# Reading a nanobody interface with YhcF, side chain by side chain

The target was the DNA-binding transcriptional regulator YhcF (GntR family) from Tissierellia.

Target sequence: MDFNEDRPIFLQLAEIFIHELVSGQIKKSEKLPSVREIAKTYKVNPNTVARSIDELVGTGLFEVKRGMGTYVIDDEAIIKEKRRSYIKKRIKTTLEEFENLGIDKSEFINLIMENNNGDNSDSR

Starting nanobody (VHH), numbered sequentially along the chain: EVQLVESGGGLVQPGGSLRLSCAASGFLFDFFSMSWVRQAPGKGLEWVSYINYDGDDTNYADSVKGRFTISRDNSKNTLYLQMNSLRAEDTASYYCARHLNRGGRLDVWGQGTLVTVSS

This is the structural model for those sequences.
Amino acid sequence: MDFNEDRPIFLQLAEIFIHELVSGQIKKSEKLPSVREIAKTYKVNPNTVARSIDELVGTGLFEVKRGMGTYVIDDEAIIKEKRRSYIKKRIKTTLEEFENLGIDKSEFINLIMENNNGDNSDSR
Amino acid sequence: EVQLVESGGGLVQPGGSLRLSCAASGFLFDFFSMSWVRQAPGKGLEWVSYINYDGDDTNYADSVKGRFTISRDNSKNTLYLQMNSLRAEDTASYYCARHLNRGGRLDVWGQGTLVTVSS
Repeated sequence: MDFNEDRPIFLQLAEIFIHELVSGQIKKSEKLPSVREIAKTYKVNPNTVARSIDELVGTGLFEVKRGMGTYVIDDEAIIKEKRRSYIKKRIKTTLEEFENLGIDKSEFINLIMENNNGDNSDSR
Repeated sequence: EVQLVESGGGLVQPGGSLRLSCAASGFLFDFFSMSWVRQAPGKGLEWVSYINYDGDDTNYADSVKGRFTISRDNSKNTLYLQMNSLRAEDTASYYCARHLNRGGRLDVWGQGTLVTVSS
């Protein structure tokens, strides 16, 4: 795993687990690997992993169960709410990128609708 | 590192408006609730407003309800405070602060931006 040098490693590691939760790769009540296992997998210092876990717990999406490890919270409604918020942020960022290319929101939506209607894939 | 940087303060007449901004970096901004807190000269800290991580739950101190609006843009990692109908009593340094998890303690603060409401 290659980390971006412009951002703290512990933050990038936390984002990996956020992405896994948002994408559904990990689910409510699921246990994360141990600090030691994460440090080995991503080749980072255990202290960096501990800082990442502190960040994840700070989000309210993860919790430490004493003597058992770190878990995704057992509240599907909160997870769905945070997933929706994360996706809306990605959509807004993407729209801004296309706006910088001269493609406004209405044009972008129209282009999406053209692809979803299968306009060119069937005629090839 | 975790940083919060406020801007937009200044001198304004009573009844005027200002918009404060708080640029956040070094943390997962869109996963944390945020507050504005102010400190009038020679006085203690006064909580002003709260917004949850996605912006759909807000709360205000009674002294600012109906005049101030908190908002956030998670795509720009920025927190805002729109201040309308300003009064002399609103003169203060305004700080943005991050809430630690759902339990609510404020753990990271900006350096503040000064708002002066004066004729």

All structures and effects on binding were computed with a model, not measured.

## CDR1 and CDR3 around the target's Glu55 and Lys89

The first design changed the nanobody's Leu28 to Ile and Phe32 to Leu, both in CDR1, and it ranked worse than the starting sequence. Leu28 had rested against the target's Leu11, Glu15 and Glu55, with a backbone hydrogen bond to Glu55, while Phe32 had covered the target's Glu55, Gly58 and Thr59. The variant could not be placed on the target with confidence, so there were no new contacts to interpret. Keeping both positions hydrophobic was apparently not enough, though neither substitution could be blamed alone. The starting sequence remained the template, meaning the best design so far and the basis for the next.

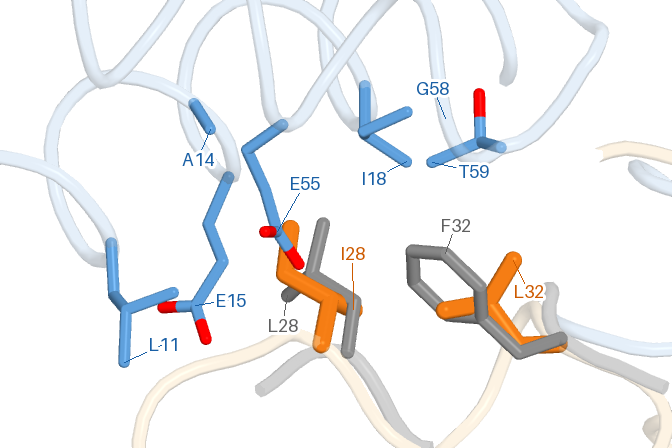
Leu28 to Ile and Phe32 to Leu, with old side chains in gray, new ones in orange, and target residues including Leu11, Glu15, Glu55 and Thr59 in blue. Each close-up shows one of several predicted models, with close polar atoms joined by dashes; the description keeps to bonds found in a majority of the models.

Changing Phe32 to Asn on its own was disfavored by the calculation. No reliable binding geometry emerged. Asparagine can form hydrogen bonds, but it probably offered too little surface to replace a ring lying across the target's Glu55, Gly58 and Thr59. The template kept Phe32.

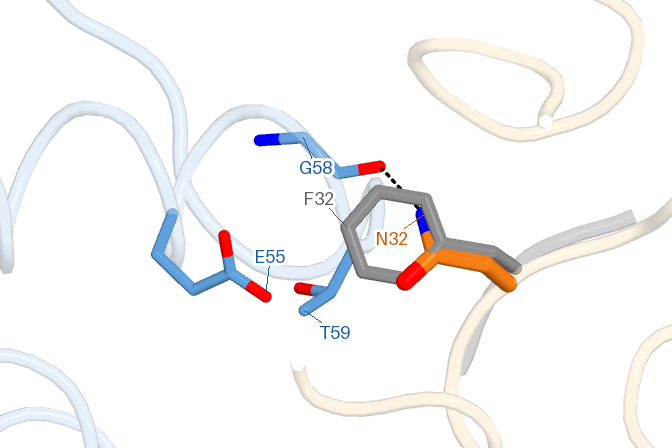
Phe32 to Asn beside the target's Glu55, Gly58 and Thr59.

A design pairing Asp30 to Trp in CDR1 with Arg102 to Trp in CDR3 scored below the template and was dropped. Asp30 had formed a salt bridge with the target's Lys89, whereas Arg102 had only grazed the target's Gly60 and Ile78. Losing the charge pair was a plausible cost. However, the new complex was too uncertain to inspect, and either bulky tryptophan could have contributed.

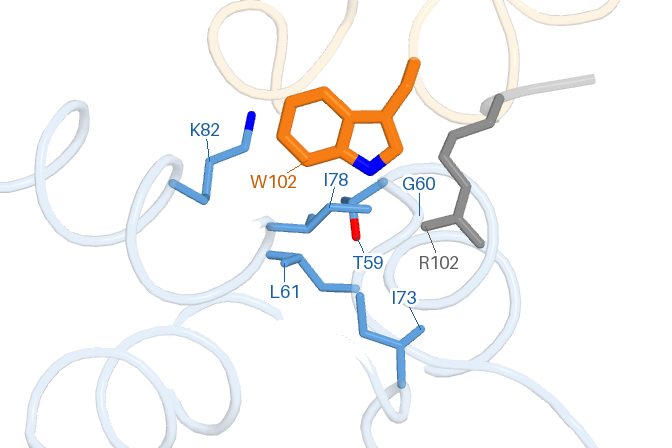
Arg102 to Trp among target residues including Gly60, Leu61, Ile78 and Lys82.

Next came Phe32 to His together with Arg98 to Gln in CDR3, a design predicted to bind more tightly than the template. Where phenylalanine had offered only packing, His32 hydrogen-bonded to the target's Glu55 and to the backbone of Gly58, while still lying against Gly58. Arg98 had made a salt bridge with the same Glu55, and Gln98 made no lasting contact with the target.

Histidine combines a flat ring with polar nitrogens, which may explain why it suited a site where the designs carrying leucine or asparagine had fallen short. Still, neither substitution was tried alone, so the gain belonged to the pair. Both entered the template.

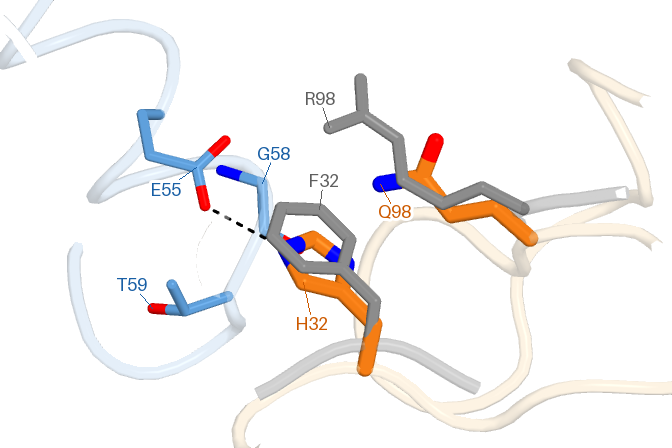
Phe32 to His and Arg98 to Gln with the target's Glu55, Gly58 and Thr59.

With Asp30 to Glu, the nanobody outperformed this new template in silico. Glu30 preserved the packing and salt bridge with the target's Lys89 and added a backbone hydrogen bond to the target's Ser85. Contacts also changed elsewhere. The nanobody's Asp54 gained a salt bridge with the target's Lys88 and its Asn77 gained a hydrogen bond to Lys89, while its Asn101 lost a backbone hydrogen bond with the target's Gly58. One extra methylene may have let the charge pair persist as the nanobody settled against this lysine-rich helix. Glu30 was carried forward.

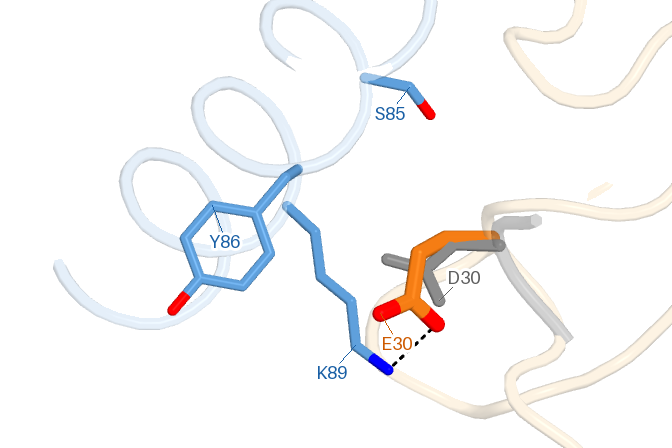
Asp30 to Glu next to the target's Ser85, Tyr86 and Lys89.

## The start of CDR1, facing the target's Leu11 and Glu15

Substituting Leu28 to Phe left the ranking essentially unchanged. In the template, Leu28 touched the target's Leu11, Glu15, Ile18, Glu55 and Thr59. The larger ring reached the target's Ala14 but gave up Thr59, and the hydrogen bonds to Glu55 from the nanobody's position 28 backbone and from His32 both disappeared. The new packing may have roughly offset those polar losses. Leu28 stayed.

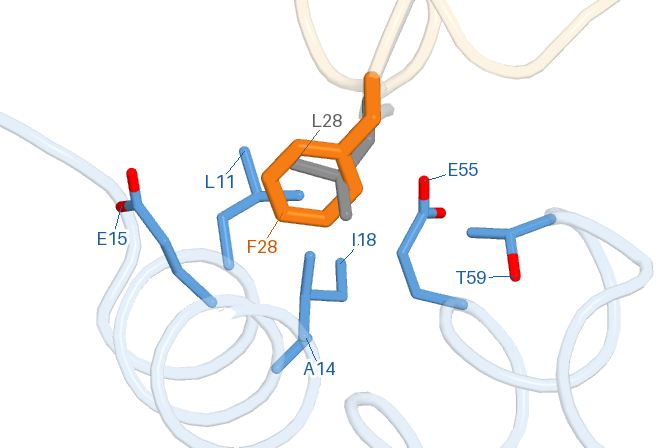
Leu28 to Phe amid the target's Leu11, Ala14, Glu15, Ile18, Glu55 and Thr59.

The neighboring substitution, Phe27 to Asp, ranked far worse and was discarded. Phe27 had made only glancing contact with the target's Leu11 and Glu55, and the variant had no dependable placement, so the contacts did not explain a drop this large. The phenylalanine may have supported the shape of CDR1, or the new carboxylate may have been repelled by the target's Glu15 and Glu55. A residue with little direct contact was not necessarily free to change.

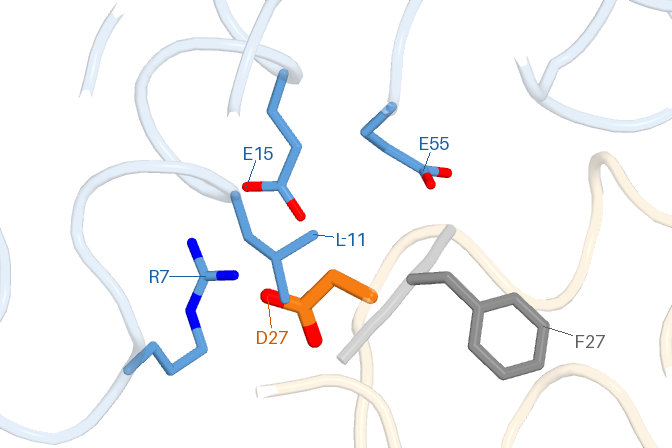
Phe27 to Asp, overlaid on the template's pose, near the target's Arg7, Leu11, Glu15 and Glu55.

## The loops around the target's Lys82 and Ser85

In CDR2, Tyr53 to Phe was favored by the calculation. Tyr53 had lain against the target's Glu81, Lys82 and Ser85 and hydrogen-bonded to Glu81. Phe53 kept the same neighbors without that bond, so no added contact accounted for the improvement. A hydroxyl must shed water to form an interfacial hydrogen bond, and here the exchange may have brought little benefit. The ring, meanwhile, could still lean on the carbon portions of the target's charged side chains. Phe53 joined the template.

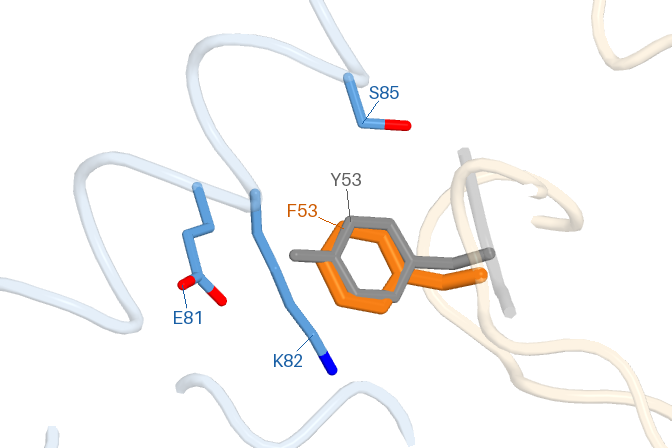
Tyr53 to Phe against the target's Glu81, Lys82 and Ser85.

Combining Phe31 to Lys in CDR1 with Arg102 to Val in CDR3 gave a design that scored far below the template. Phe31 had nestled among the target's Ile18, Thr59, Leu61, Lys82 and Tyr86, with a backbone hydrogen bond to Lys82. Arg102 had no persistent partner on the target. The calculation found no convincing arrangement for the variant. The likelier cause was a positive charge placed in a largely nonpolar pocket beside a target lysine, although this design did not separate that from the effect of the valine. Neither substitution was kept.

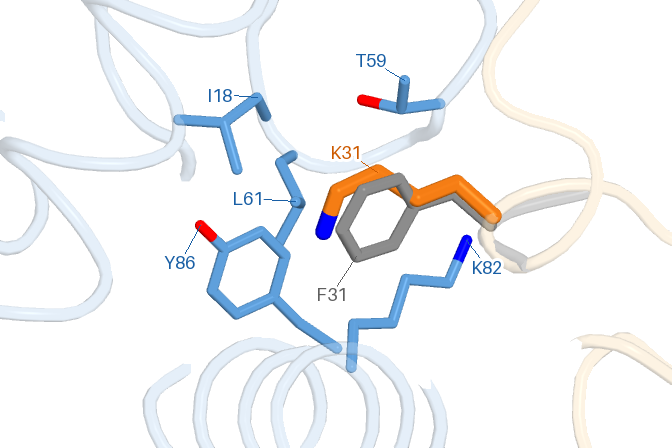
Phe31 to Lys, superimposed on the template's pose, with the target's Ile18, Thr59, Leu61, Lys82 and Tyr86.

Asp54 to Asn, in CDR2, scored about level with the template. The earlier salt bridge from Asp54 was not evident in this template, where the residue merely brushed the target's Ser85 and Lys88. Asn54 brushed only Ser85. Removing a charge so loosely engaged seemed to cost little, and with no gain to show for the change, Asp54 was retained.

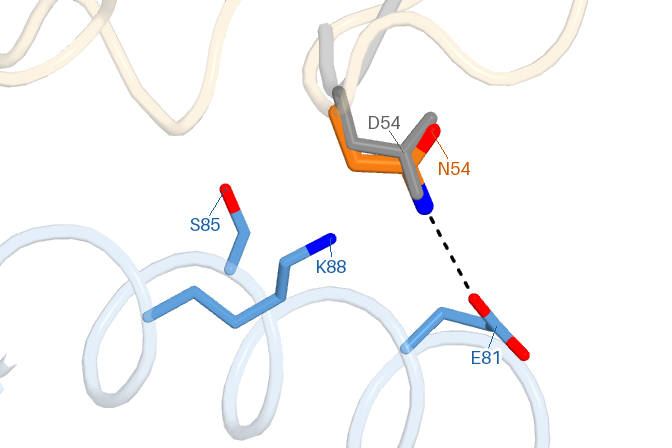
Asp54 to Asn near the target's Glu81, Ser85 and Lys88.

The calculation was similarly indifferent to Arg102 to Tyr in CDR3. The tyrosine settled against the target's Ile78, where arginine had held no stable contact. This suggested that extra packing at the edge of the site was worth little, and the template kept Arg102.

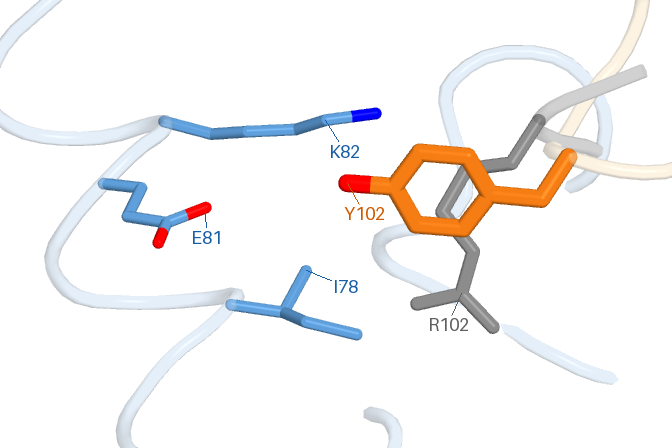
Arg102 to Tyr alongside the target's Ile78, Glu81 and Lys82.

## CDR1 and CDR2 along the helix bearing the target's Tyr86

Changing Phe31 to Gly produced a design predicted to bind far more weakly, and it was set aside. Glycine removed the whole side chain that had sat among the target's Ile18, Thr59, Leu61, Lys82 and Tyr86, and the modelled complex was no longer trustworthy. An empty pocket and a more flexible loop were both reasonable explanations. As a single substitution, it showed that the prediction depended heavily on position 31.

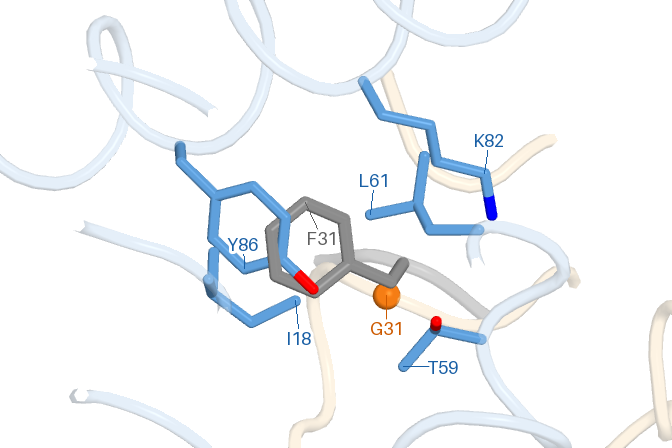
Phe31 to Gly surrounded by the target's Ile18, Thr59, Leu61, Lys82 and Tyr86.

One residue earlier, Glu30 to Gly underperformed in silico. Gly30 held no steady contact, losing the salt bridge and packing with the target's Lys89 as well as the backbone hydrogen bond to Ser85. The nanobody's Asp54 picked up contacts with Ser85, but its framework residue Ser75 let go of the target's Lys92 and Glu96. A close approach of like charges, between the nanobody's Asp73 and Glu96, also vanished. These changes apparently did not make up for losing the acidic side chain, so Glu30 remained.

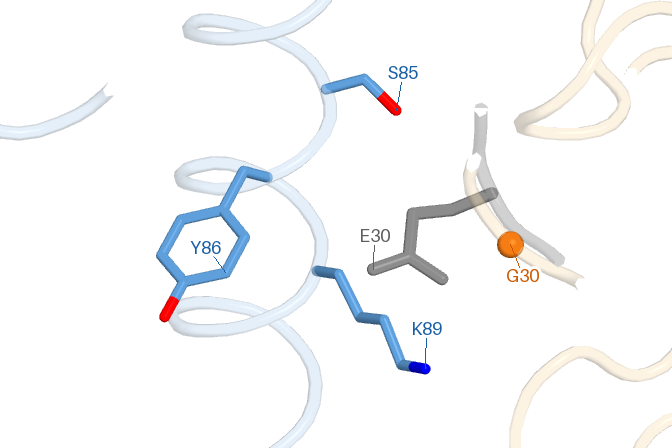
Glu30 to Gly facing the target's Ser85, Tyr86 and Lys89.

The design carrying Phe31 to Leu ranked better than the template. Leu31 no longer reached the target's Leu61, but it maintained packing with Ile18, Thr59, Lys82 and Tyr86 and the backbone hydrogen bond to Lys82. In addition, the nanobody's Glu30 now pressed against the target's Tyr86, and its Asp54 against the target's Ser85. Read alongside the glycine and lysine designs, this suggested that the pocket needed hydrophobic bulk but not an aromatic ring. The smaller leucine may have let neighboring residues sit closer to the helix. Leu31 was adopted.

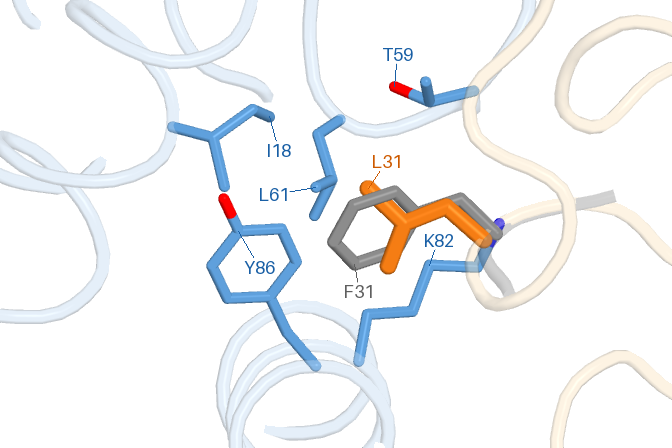
Phe31 to Leu among the target's Ile18, Thr59, Leu61, Lys82 and Tyr86.

Making Phe53 to Met and Asp54 to Asn together in CDR2 was disfavored by the calculation. Met53 still touched the target's Glu81 and Lys82 but lost Ser85. Asp54 had a salt bridge with the target's Lys88 in this template, and Asn54 exchanged it for a hydrogen bond to Ser85. The nanobody's Asn52 also gained a hydrogen bond to the target's Glu81.

The earlier neutral result for Asp54 to Asn pointed toward the loss of the ring as the cause. That result, however, came from a template without the salt bridge, so either substitution could have mattered here. Neither was carried forward.

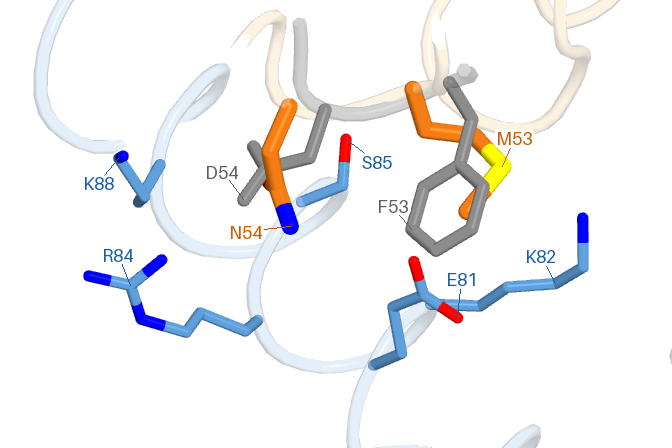
Phe53 to Met and Asp54 to Asn with the target's Glu81, Lys82, Arg84, Ser85 and Lys88.

## The interface as a whole

The best design carried Asp30 to Glu, Phe31 to Leu, Phe32 to His, Tyr53 to Phe and Arg98 to Gln. It ranked far better than the starting nanobody, and its interface was predicted with confidence.

Final sequence: EVQLVESGGGLVQPGGSLRLSCAASGFLFELHSMSWVRQAPGKGLEWVSYINFDGDDTNYADSVKGRFTISRDNSKNTLYLQMNSLRAEDTASYYCAQHLNRGGRLDVWGQGTLVTVSS

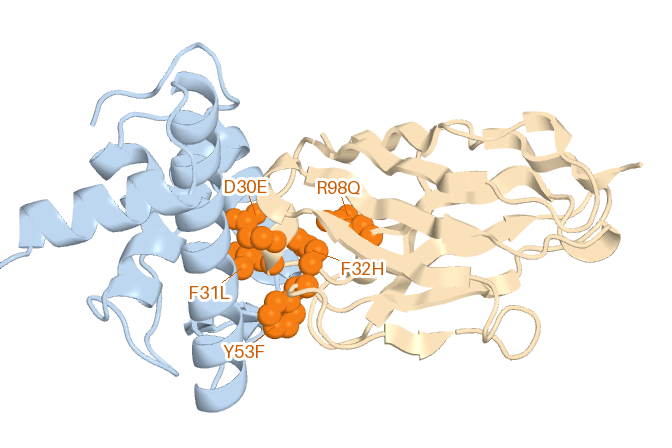
The whole final complex, with the target in pale blue, the nanobody in pale orange and the side chains that differ from the start as orange spheres.

For this target, the predictions favored a binder anchored by CDR1. They preferred an acidic side chain at position 30, glutamate over aspartate, opposite the target's Lys89. At position 31 they preferred a hydrophobic one, leucine over phenylalanine, in the pocket lined by the target's Ile18, Thr59, Lys82 and Tyr86. At position 32 they favored histidine, tested only together with Gln98, as a ring able to hydrogen-bond to the target's Glu55 and Gly58. Position 28 accepted leucine or phenylalanine about equally.

In CDR2, the predictions favored a plain aromatic ring at position 53 against the target's Glu81, Lys82 and Ser85, with less certain support from Asp54 pairing with the target's Lys88. The nanobody's framework residues Asp73, Ser75, Lys76 and Asn77 met the target around Lys89, Lys92 and Glu96, and its Asn101 bonded to the target's Gly58 backbone, but these positions were never varied.

The changes to avoid, by the same predictions, were glycine at position 30 or 31, aspartate at 27, asparagine at 32 and probably a positive charge at 31. Added packing from position 102 brought no clear predicted benefit. Overall, the calculation favored modest adjustments of size and polarity in side chains that already met the target.